Engineer: The target is a putative zinc-finger domain-containing protein from Actinomycetota: MTSFADDPCAKCEELLQPFLDRELNDAERVEAEAHLSLCSYCRKRYRFEEHLRRFVRQAVVEEMAPELKARLAALRTPLF

The starting antibody Fv, numbered sequentially along each chain, is: VH: DVQLQESGPGLVKPSQSLSLTCSVTGYSITSGDVLNWIRQFPGNKLEWMGYIYFTGTTRYNPSLKNRVSITRDTSKNQFFLKLNSVTAEDTARYYCTRTKDLVMYWGQGTLVTVSA VL: DIVMTQSQKFMSTSVGDRVSITCKASQNVDDDVAWYQQKPGQSPKLLIYSASTRNTGVPDRFTGSGSGTDFTLTINNMKSEDLADYFCQQNDYKPWTFGAGTKLELK

Folding the sequences together gives this model.
């Protein structure tokens, strides 16, 4: 695991998916948010990935047959 | 409630060093926020001078030509500005600030005059 | 360094007016622009970040717009407490830089 002290951008990339999944603990989330305040590249990387997740999620839902959509909604596992 | 308060000498002679302290209350300076120094010149122009990151890493405005250093004392919950070789052009109101999630919180500022 | 230009140093307005303050970046800064309000004797106060996002507690009569190089802060239904200096700031490229400010005055 990379540390913020060694390579903050690499650490921020490692935290991207857990951040968007809301799985970071409070310290990790605050540290990631601090770096996002400093680094426009990482901020844009996070924003792009968040928008991509929304787009893919909506495209999958909108293209499903109604029967399949109903069956997936009945499962307890979220699509995203 | 988080507060930032600048302190230091209001008058500094040319060629000497300017040293300021920012005392932070309501928040630990190691807990993840970005701590900056920003100055405002007569005529209202604002200049970002640099920051210290929660890891202790610093970044400075290159326009200050390596005259600036920012340090901290985590046990006192303070961070510091040192500006070397000052001239009258360094006369300004100096602010310490805290950035949290793109939101910047400002101290009240302290006036520093550089004069013989 | 990125130059942030606020072409109007002073703007005269009246209570109730719609006021638009402009800021131009010397190169593309995406939406990485903030707007600050500063009243006499006070520290700057963040109004808008990311070009259009209002900070908590900022009245909805303040709106930010633009992306790339051209940015606008709009005050709808101008109030006397809105008399202040207004600064734009980019945080896309270091060093982070500010506009020279626009002073808003009553007619």
């Amino acid at each position: 695991m990379t540390s913020f002290a060694d390579d903050p951008c690499a650490k921020c990339e490692e935290l991207l998916q857990p951040f968007l999944d809301r799985e970071l603990n409070d310290a990790e989330r605050v540290e990631a948010e601090a770096h996002l305040s400093l680094c426009s590249y990482c901020r844009k990387r996070y924003r792009f990935e968040e928008h991509l997740r929304r787009f893919v999620r909506q495209a999958v839902v909108e293209e499903m047959a109604p029967e399949l959509k109903a069956r997936l909604a009945a499962l307890r596992t979220p699509l995203f | 409630d988080v507060q930032l308060q600048e302190s230091g000498p209001g008058l500094v002679k040319p060629s000497q060093s300017l040293s300021l302290t920012c005392s932070v209350t309501g928040y630990s300076i190691t807990s993840g926020d970005v701590l900056n120094w920003i100055r405002q010149f007569p005529g209202n122009k604002l200049e970002w001078m640099g920051y210290i990151y929660f890891t202790g890493t610093t970044r400075y405005n290159p326009s200050l030509k390596n005259r600036v250093s920012i340090t901290r004392d985590t046990s006192k919950n303070q961070f510091f500005l040192k500006l070397n070789s000052v001239t009258a052009e360094d006369t300004a109101r100096y602010y310490c600030t805290r950035t949290k999630d793109l939101v910047m919180y400002w101290g009240q500022g302290t006036l520093v005059t550089v004069s013989a | 360094d990125i130059v942030m230009t606020q072409s109007q140093k002073f703007m005269s307005t009246s209570v109730g007016d719609r006021v638009s303050i402009t800021c131009k970046a010397s190169q593309n800064v995406d939406d990485d622009v903030a707007w600050y309000q500063q009243k006499p004797g006070q520290s700057p106060k963040l109004l808008i970040y990311s070009a259009s996002t209002r900070n908590t507690g900022v009245p909805d009569r303040f709106t930010g717009s633009g992306s790339g190089t051209d940015f606008t802060l709009t005050i709808n239904n101008m109030k006397s407490e809105d008399l202040a200096d207004y600064f734009c700031q980019q945080n896309d490229y270091k060093p982070w830089t500010f506009g020279a400010g626009t002073k808003l005055e009553l007619k």

Analyst: Every structure and binding outcome here comes from computational prediction rather than measurement.

Engineer: What does VH Leu102Asp do in CDR-H3?

Analyst: Predicted affinity is lower than for the starting design. It swaps a hydrophobic side chain for an acid, but neither design settles into a reliable pose, so contacts cannot explain the result.

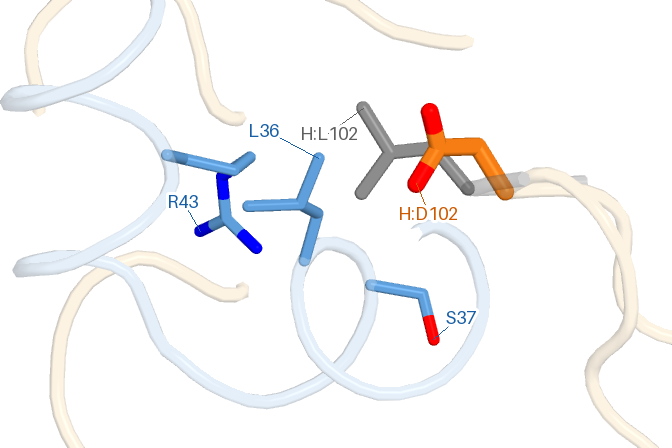
VH Leu102Asp near target Leu36, Ser37 and Arg43, with the old side chain gray, the new one orange and target residues blue. Throughout, dashed lines are the polar contacts of just the one model drawn; a bond that most other predictions lack is treated as absent in the text.

Engineer: What about VH Val34Tyr in CDR-H1, VH Tyr51Trp in CDR-H2 and VL Asp31Gln in CDR-L1?

Analyst: The combination is predicted to be damaging. It adds aromatic bulk and removes a negative charge, but the pose remains uncertain and the cause unclear.

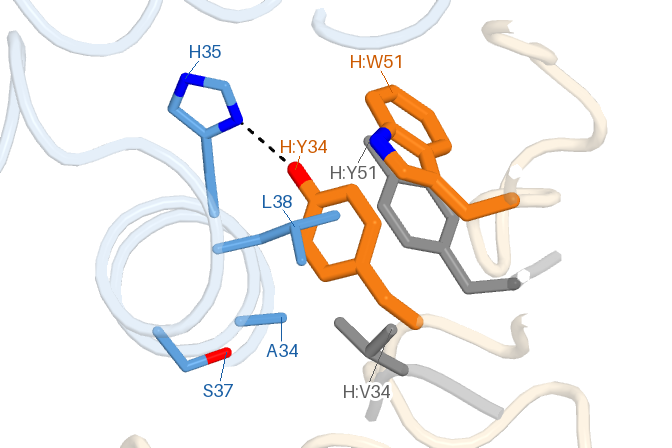
VH Val34Tyr and Tyr51Trp near target Ala34, His35, Ser37 and Leu38.

Engineer: And VH Thr99Leu with Asp101Leu, both in CDR-H3?

Analyst: Predicted affinity is higher, making this the current lead. A well-defined pose emerges, with VH Leu99 against target Ser37. VH Leu101 rests on target Glu33, Leu36 and Phe80, and its backbone hydrogen-bonds to Ser37. Leucine plausibly suits this partly hydrophobic patch better than an acid beside Glu33, though the two changes share the credit.

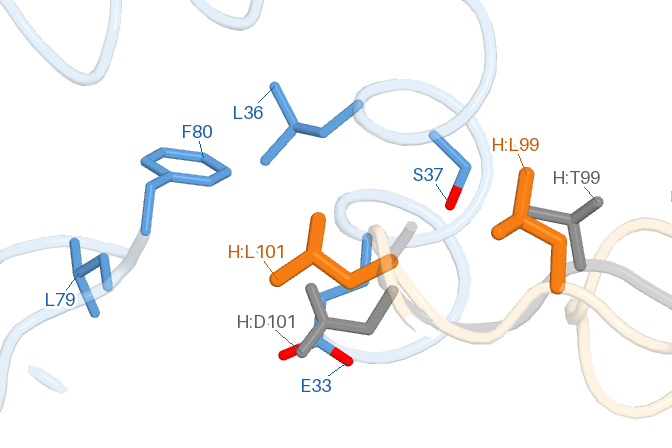
VH Thr99Leu and Asp101Leu with target Glu33, Leu36, Ser37, Leu79 and Phe80.

Engineer: How does VH Val34Trp fare with VL Asp32Tyr in CDR-L1?

Analyst: Predicted affinity is far lower, and the pose becomes unreliable. In the current lead, VH Val34 sits against target Leu38, while VL Asp32 forms salt bridges with target Arg43 and Lys44. Tryptophan may be too large, and tyrosine cannot supply the charge; either could be responsible.

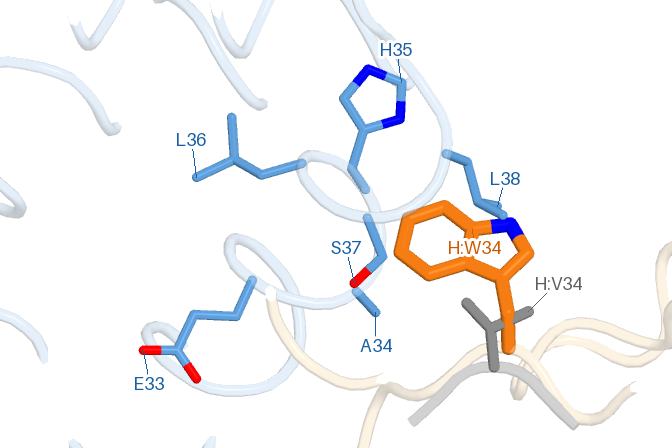
VH Val34Trp, overlaid on the earlier design's pose, with target Glu33 through Leu38.

Engineer: Suppose we pair VH Tyr51Ile with VL Asn91Asp in CDR-L3?

Analyst: That is predicted to be damaging. VH Tyr51 lies against target Leu38 and VL Asn91 makes a backbone hydrogen bond with target Arg43, but the variant has no dependable pose. Evidently, adding an acid near an arginine guarantees nothing.

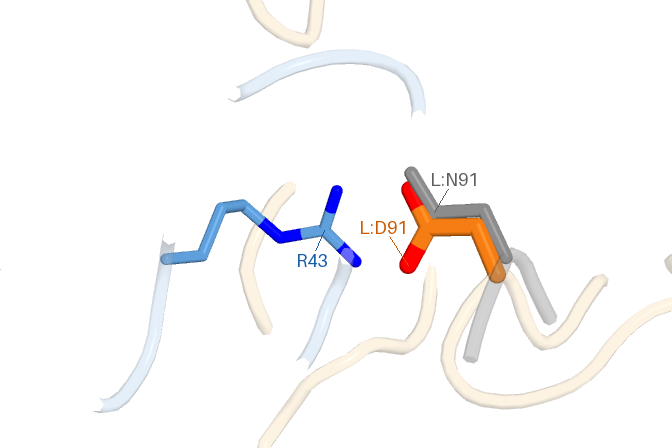
VL Asn91Asp beside target Arg43.

Engineer: What about VL Asp32Glu alone?

Analyst: It is predicted to be advantageous and becomes the current lead. Aspartate pairs with target Arg43 and Lys44, whereas glutamate pairs with Arg43 and Arg47. The extra methylene probably lets the same charge reach further along the helix. The gain comes despite losing a hydrogen bond from VH Tyr53 to target His35 and the contact of VH Phe54 with target Phe4.

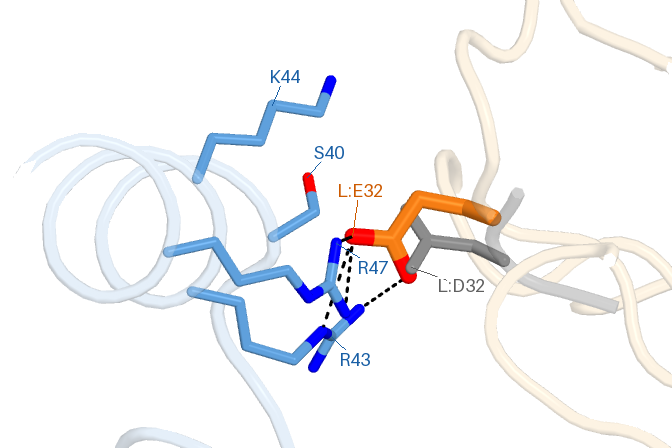
VL Asp32Glu with target Ser40, Arg43, Lys44 and Arg47.

Engineer: And VH Leu102Asn together with VL Glu32Asp?

Analyst: Predicted affinity is much lower. VH Leu102 leans on target Arg43, while asparagine only grazes Arg43 and Phe80. VL Asp32 trades target Arg47 back for Lys44. That undoes a favorable change, and weaker packing in CDR-H3 may add to the cost.

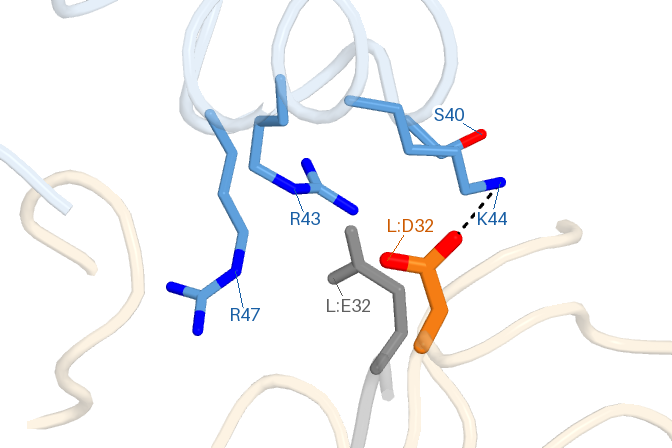
VL Glu32Asp with target Ser40, Arg43, Lys44 and Arg47.

Engineer: What happens with VH Leu101Arg and the framework change VL Tyr49Phe?

Analyst: They are predicted to be tolerated, with about the same affinity, so the current lead stays. VH Arg101 keeps the backbone bond to target Ser37 and takes over the salt bridge to target Glu33 from VH Lys100. However, it gives up target Leu36 and Phe80 and approaches the like-charged Arg29. VL Phe49 loses a faint touch on Phe80, while CDR-H2 gains contacts with target Phe4. Gains and losses seem to cancel.

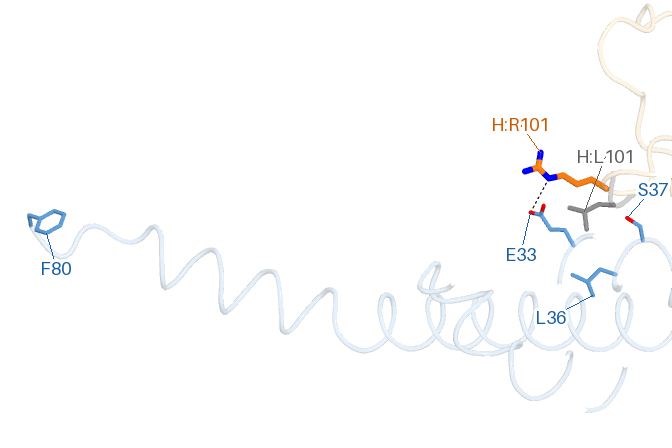
VH Leu101Arg with target Glu33, Leu36, Ser37 and Phe80.

Engineer: How about VH Tyr51Arg and Tyr53Gly in CDR-H2?

Analyst: The pair is predicted to be severely damaging. VH Arg51 still meets target Leu38, but glycine loses the packing of VH Tyr53 on target Ala34 and Leu38 and its hydrogen bond to the His35 backbone. VL Trp96 also leaves Leu38. Stripping the hydrophobic cover from that leucine is a likely cause.

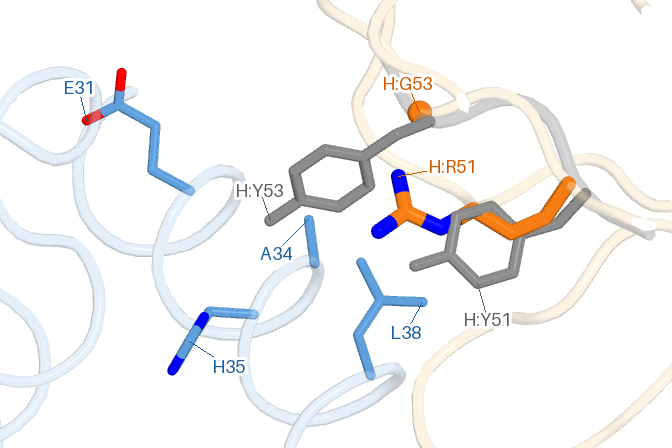
VH Tyr51Arg and Tyr53Gly with target Glu31, Ala34, His35 and Leu38.

Engineer: What does VH Gly32Ala in CDR-H1 do alongside VL Tyr49Ala?

Analyst: Predicted affinity is lower. The VH glycine just brushes target Val30 and Ala34, and alanine sits more firmly on Val30, while VL Ala49 loses the slight contact with target Phe80. These small shifts do not explain the drop.

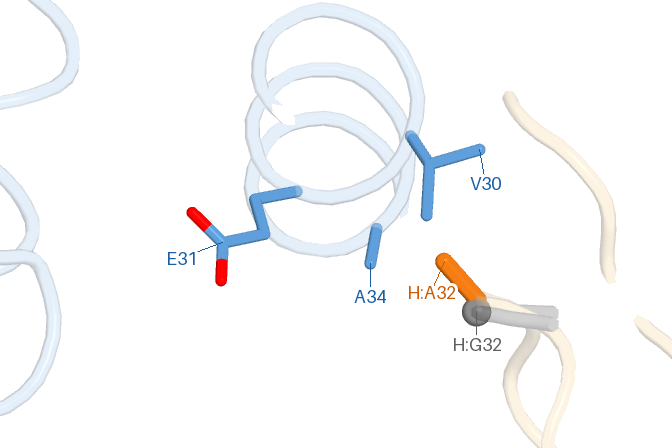
VH Gly32Ala with target Val30, Glu31 and Ala34.

Engineer: And VH Tyr53Met with VL Asp31Glu?

Analyst: This variant has higher predicted affinity and is the new current lead. Methionine keeps the tyrosine's contact with target Leu38, though not those with Ala34 and His35, and VH Phe54 gains target Val30. At VL 31, a salt bridge with target Arg47 fades to a marginal contact. A flexible hydrophobic residue may help CDR-H2 settle, but the contacts explain the gain poorly.

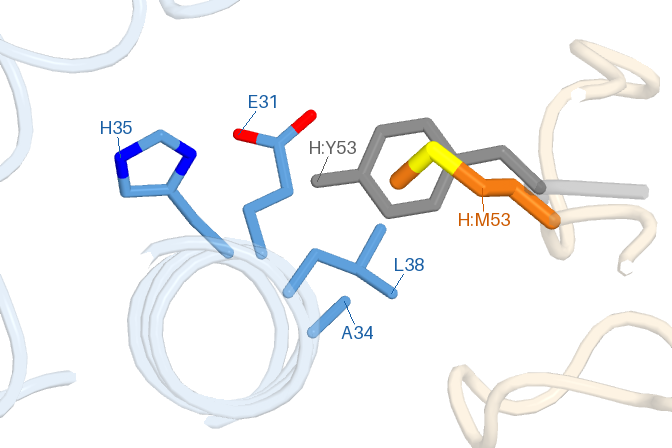
VH Tyr53Met with target Glu31, Ala34, His35 and Leu38.

Engineer: What about VH Leu102Tyr with VL Tyr49Ser?

Analyst: Together they are predicted to be damaging. VH Tyr102 keeps the contact with target Arg43, adds Phe80 and hydrogen-bonds to Arg47, while VL Ser49 no longer reaches Phe80. More contacts need not mean a better design. Both variants that shrink VL 49 fare worse, so its ring may matter, although neither isolates it.

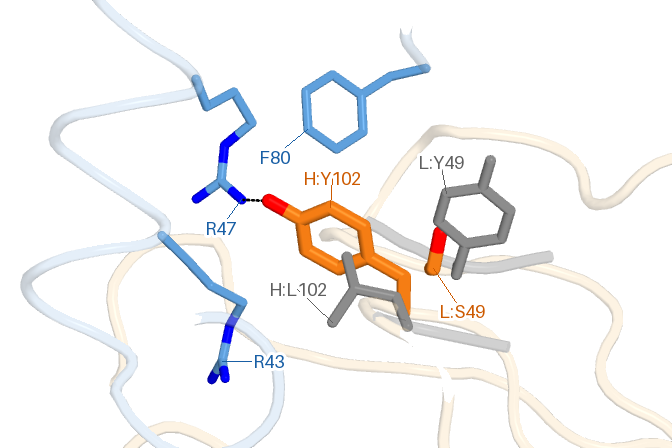
VH Leu102Tyr and VL Tyr49Ser with target Arg43, Arg47 and Phe80.

Engineer: Suppose we combine VH Tyr51Phe, VH Leu99Ile and VL Glu32Gln?

Analyst: Predicted affinity is sharply lower. VH Phe51 stays on target Leu38, but VH Ile99 scarcely reaches target Ser37. VL Gln32 lies against target Ser40 and Lys44 and offers Arg43 only a hydrogen bond in place of the salt bridges to Arg43 and Arg47. VL Ser50 loses its bond to Arg47 too. The missing charge is the likeliest cause, though not a proven one.

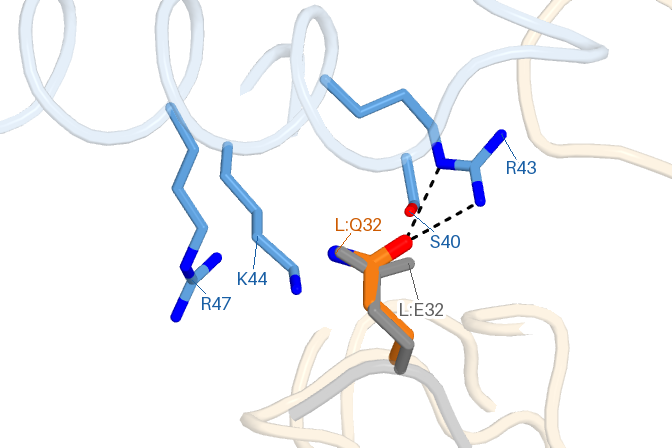
VL Glu32Gln with target Ser40, Arg43, Lys44 and Arg47.

Engineer: How do VH Leu102Thr and VL Asn91Ser fare?

Analyst: Predicted affinity is essentially unchanged, and neither is adopted. VH Thr102 exchanges packing on target Arg43 for a hydrogen bond to the Leu79 backbone, and VL Ser91 preserves the backbone bond to Arg43. VL Tyr49 and Ser50 gain bonds to the backbone of target Pro78 and Phe80, respectively, perhaps offset by VH Asp33 nearing the like-charged target Glu33.

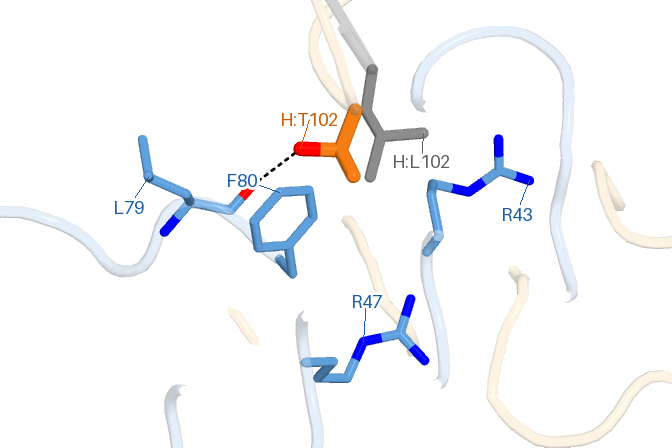
VH Leu102Thr with target Arg43, Arg47, Leu79 and Phe80.

Engineer: And VL Asn91Ser with VH Leu35Trp in CDR-H1 and VH Thr57Ser in CDR-H2?

Analyst: These are predicted to be advantageous, and all three enter the current lead. Neither VH position touches the target consistently, before or after, and VL 91 keeps its backbone bond to target Arg43. VH Val34 gains target Ala34, although VH Asp33 again nears target Glu33. The benefit may be indirect, through loop positioning, and no single change can claim it.

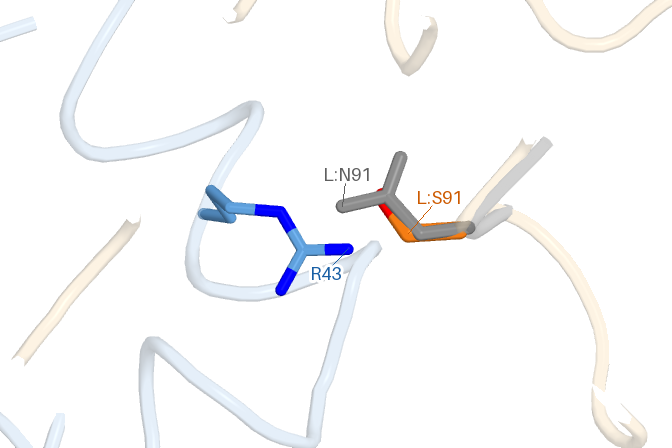
VL Asn91Ser beside target Arg43.

Engineer: What about VH Phe54Trp in CDR-H2 with VH Lys100Gln in CDR-H3?

Analyst: Predicted affinity is lower. Tryptophan keeps the phenylalanine's contacts with target Val30 and Glu31, but both it and VH Val34 lose target Ala34. Glutamine forfeits the lysine's salt bridge to target Glu33 and merely skims Ser37. Poorer fit and lost charge could both contribute.

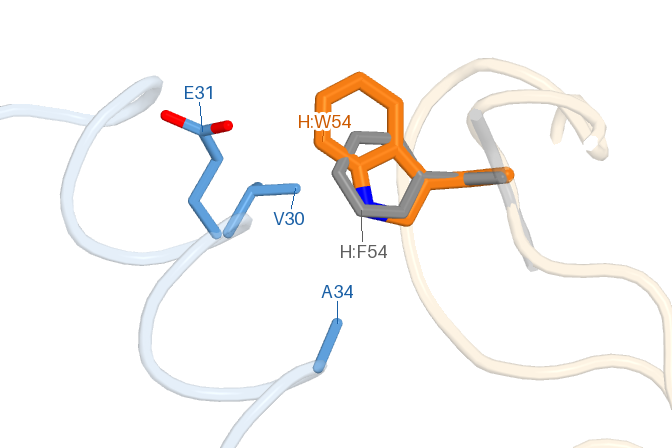
VH Phe54Trp with target Val30, Glu31 and Ala34.

Engineer: Which design is best overall?

Analyst: The current lead, with a confidently modelled interface and far higher predicted affinity than the start. It carries VH Leu35Trp, Tyr53Met, Thr57Ser, Thr99Leu and Asp101Leu, plus VL Asp31Glu, Asp32Glu and Asn91Ser: VH: DVQLQESGPGLVKPSQSLSLTCSVTGYSITSGDVWNWIRQFPGNKLEWMGYIMFTGSTRYNPSLKNRVSITRDTSKNQFFLKLNSVTAEDTARYYCTRLKLLVMYWGQGTLVTVSA VL: DIVMTQSQKFMSTSVGDRVSITCKASQNVDEEVAWYQQKPGQSPKLLIYSASTRNTGVPDRFTGSGSGTDFTLTINNMKSEDLADYFCQQSDYKPWTFGAGTKLELK

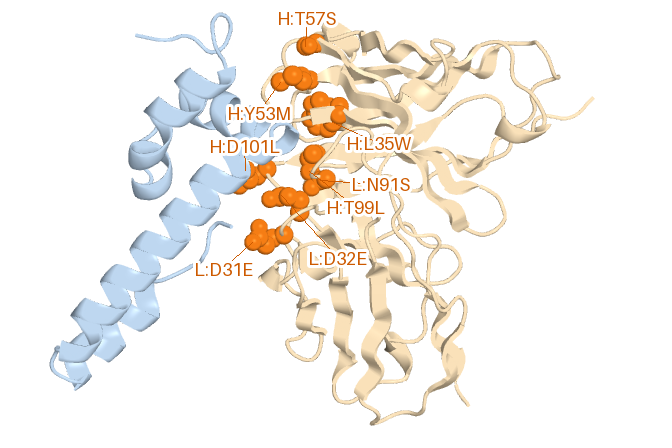
The final complex, with the target pale blue, the binder pale orange and side chains that differ from the start as orange spheres.

Engineer: So what does this target want from a binder?

Analyst: The predictions favor acids facing its basic patch of Arg43, Lys44 and Arg47. The clearest case is glutamate at VL 32, supported by VL Asp30 and Asp92 at Lys44 and by VL Glu31, which pairs with Arg47 in the final model.

They also favor hydrophobic cover for target Leu38, from VH Val34, Tyr51, Met53 and VL Trp96, with VH Phe54 over target Val30 and Ala34. In CDR-H3, leucines at 99, 101 and 102 suit target Ser37, Leu36 and Arg43, respectively, and a positive side chain, here VH Lys100, complements target Glu33.

The predictions argue against shortening VL Glu32 or placing aspartate at VH 102. Less certainly, since these changes come in combinations, they disfavor a neutral residue at VL 32, bulky aromatics at VH 34, replacing VH Tyr51, glycine at VH 53 and small residues at VL 49.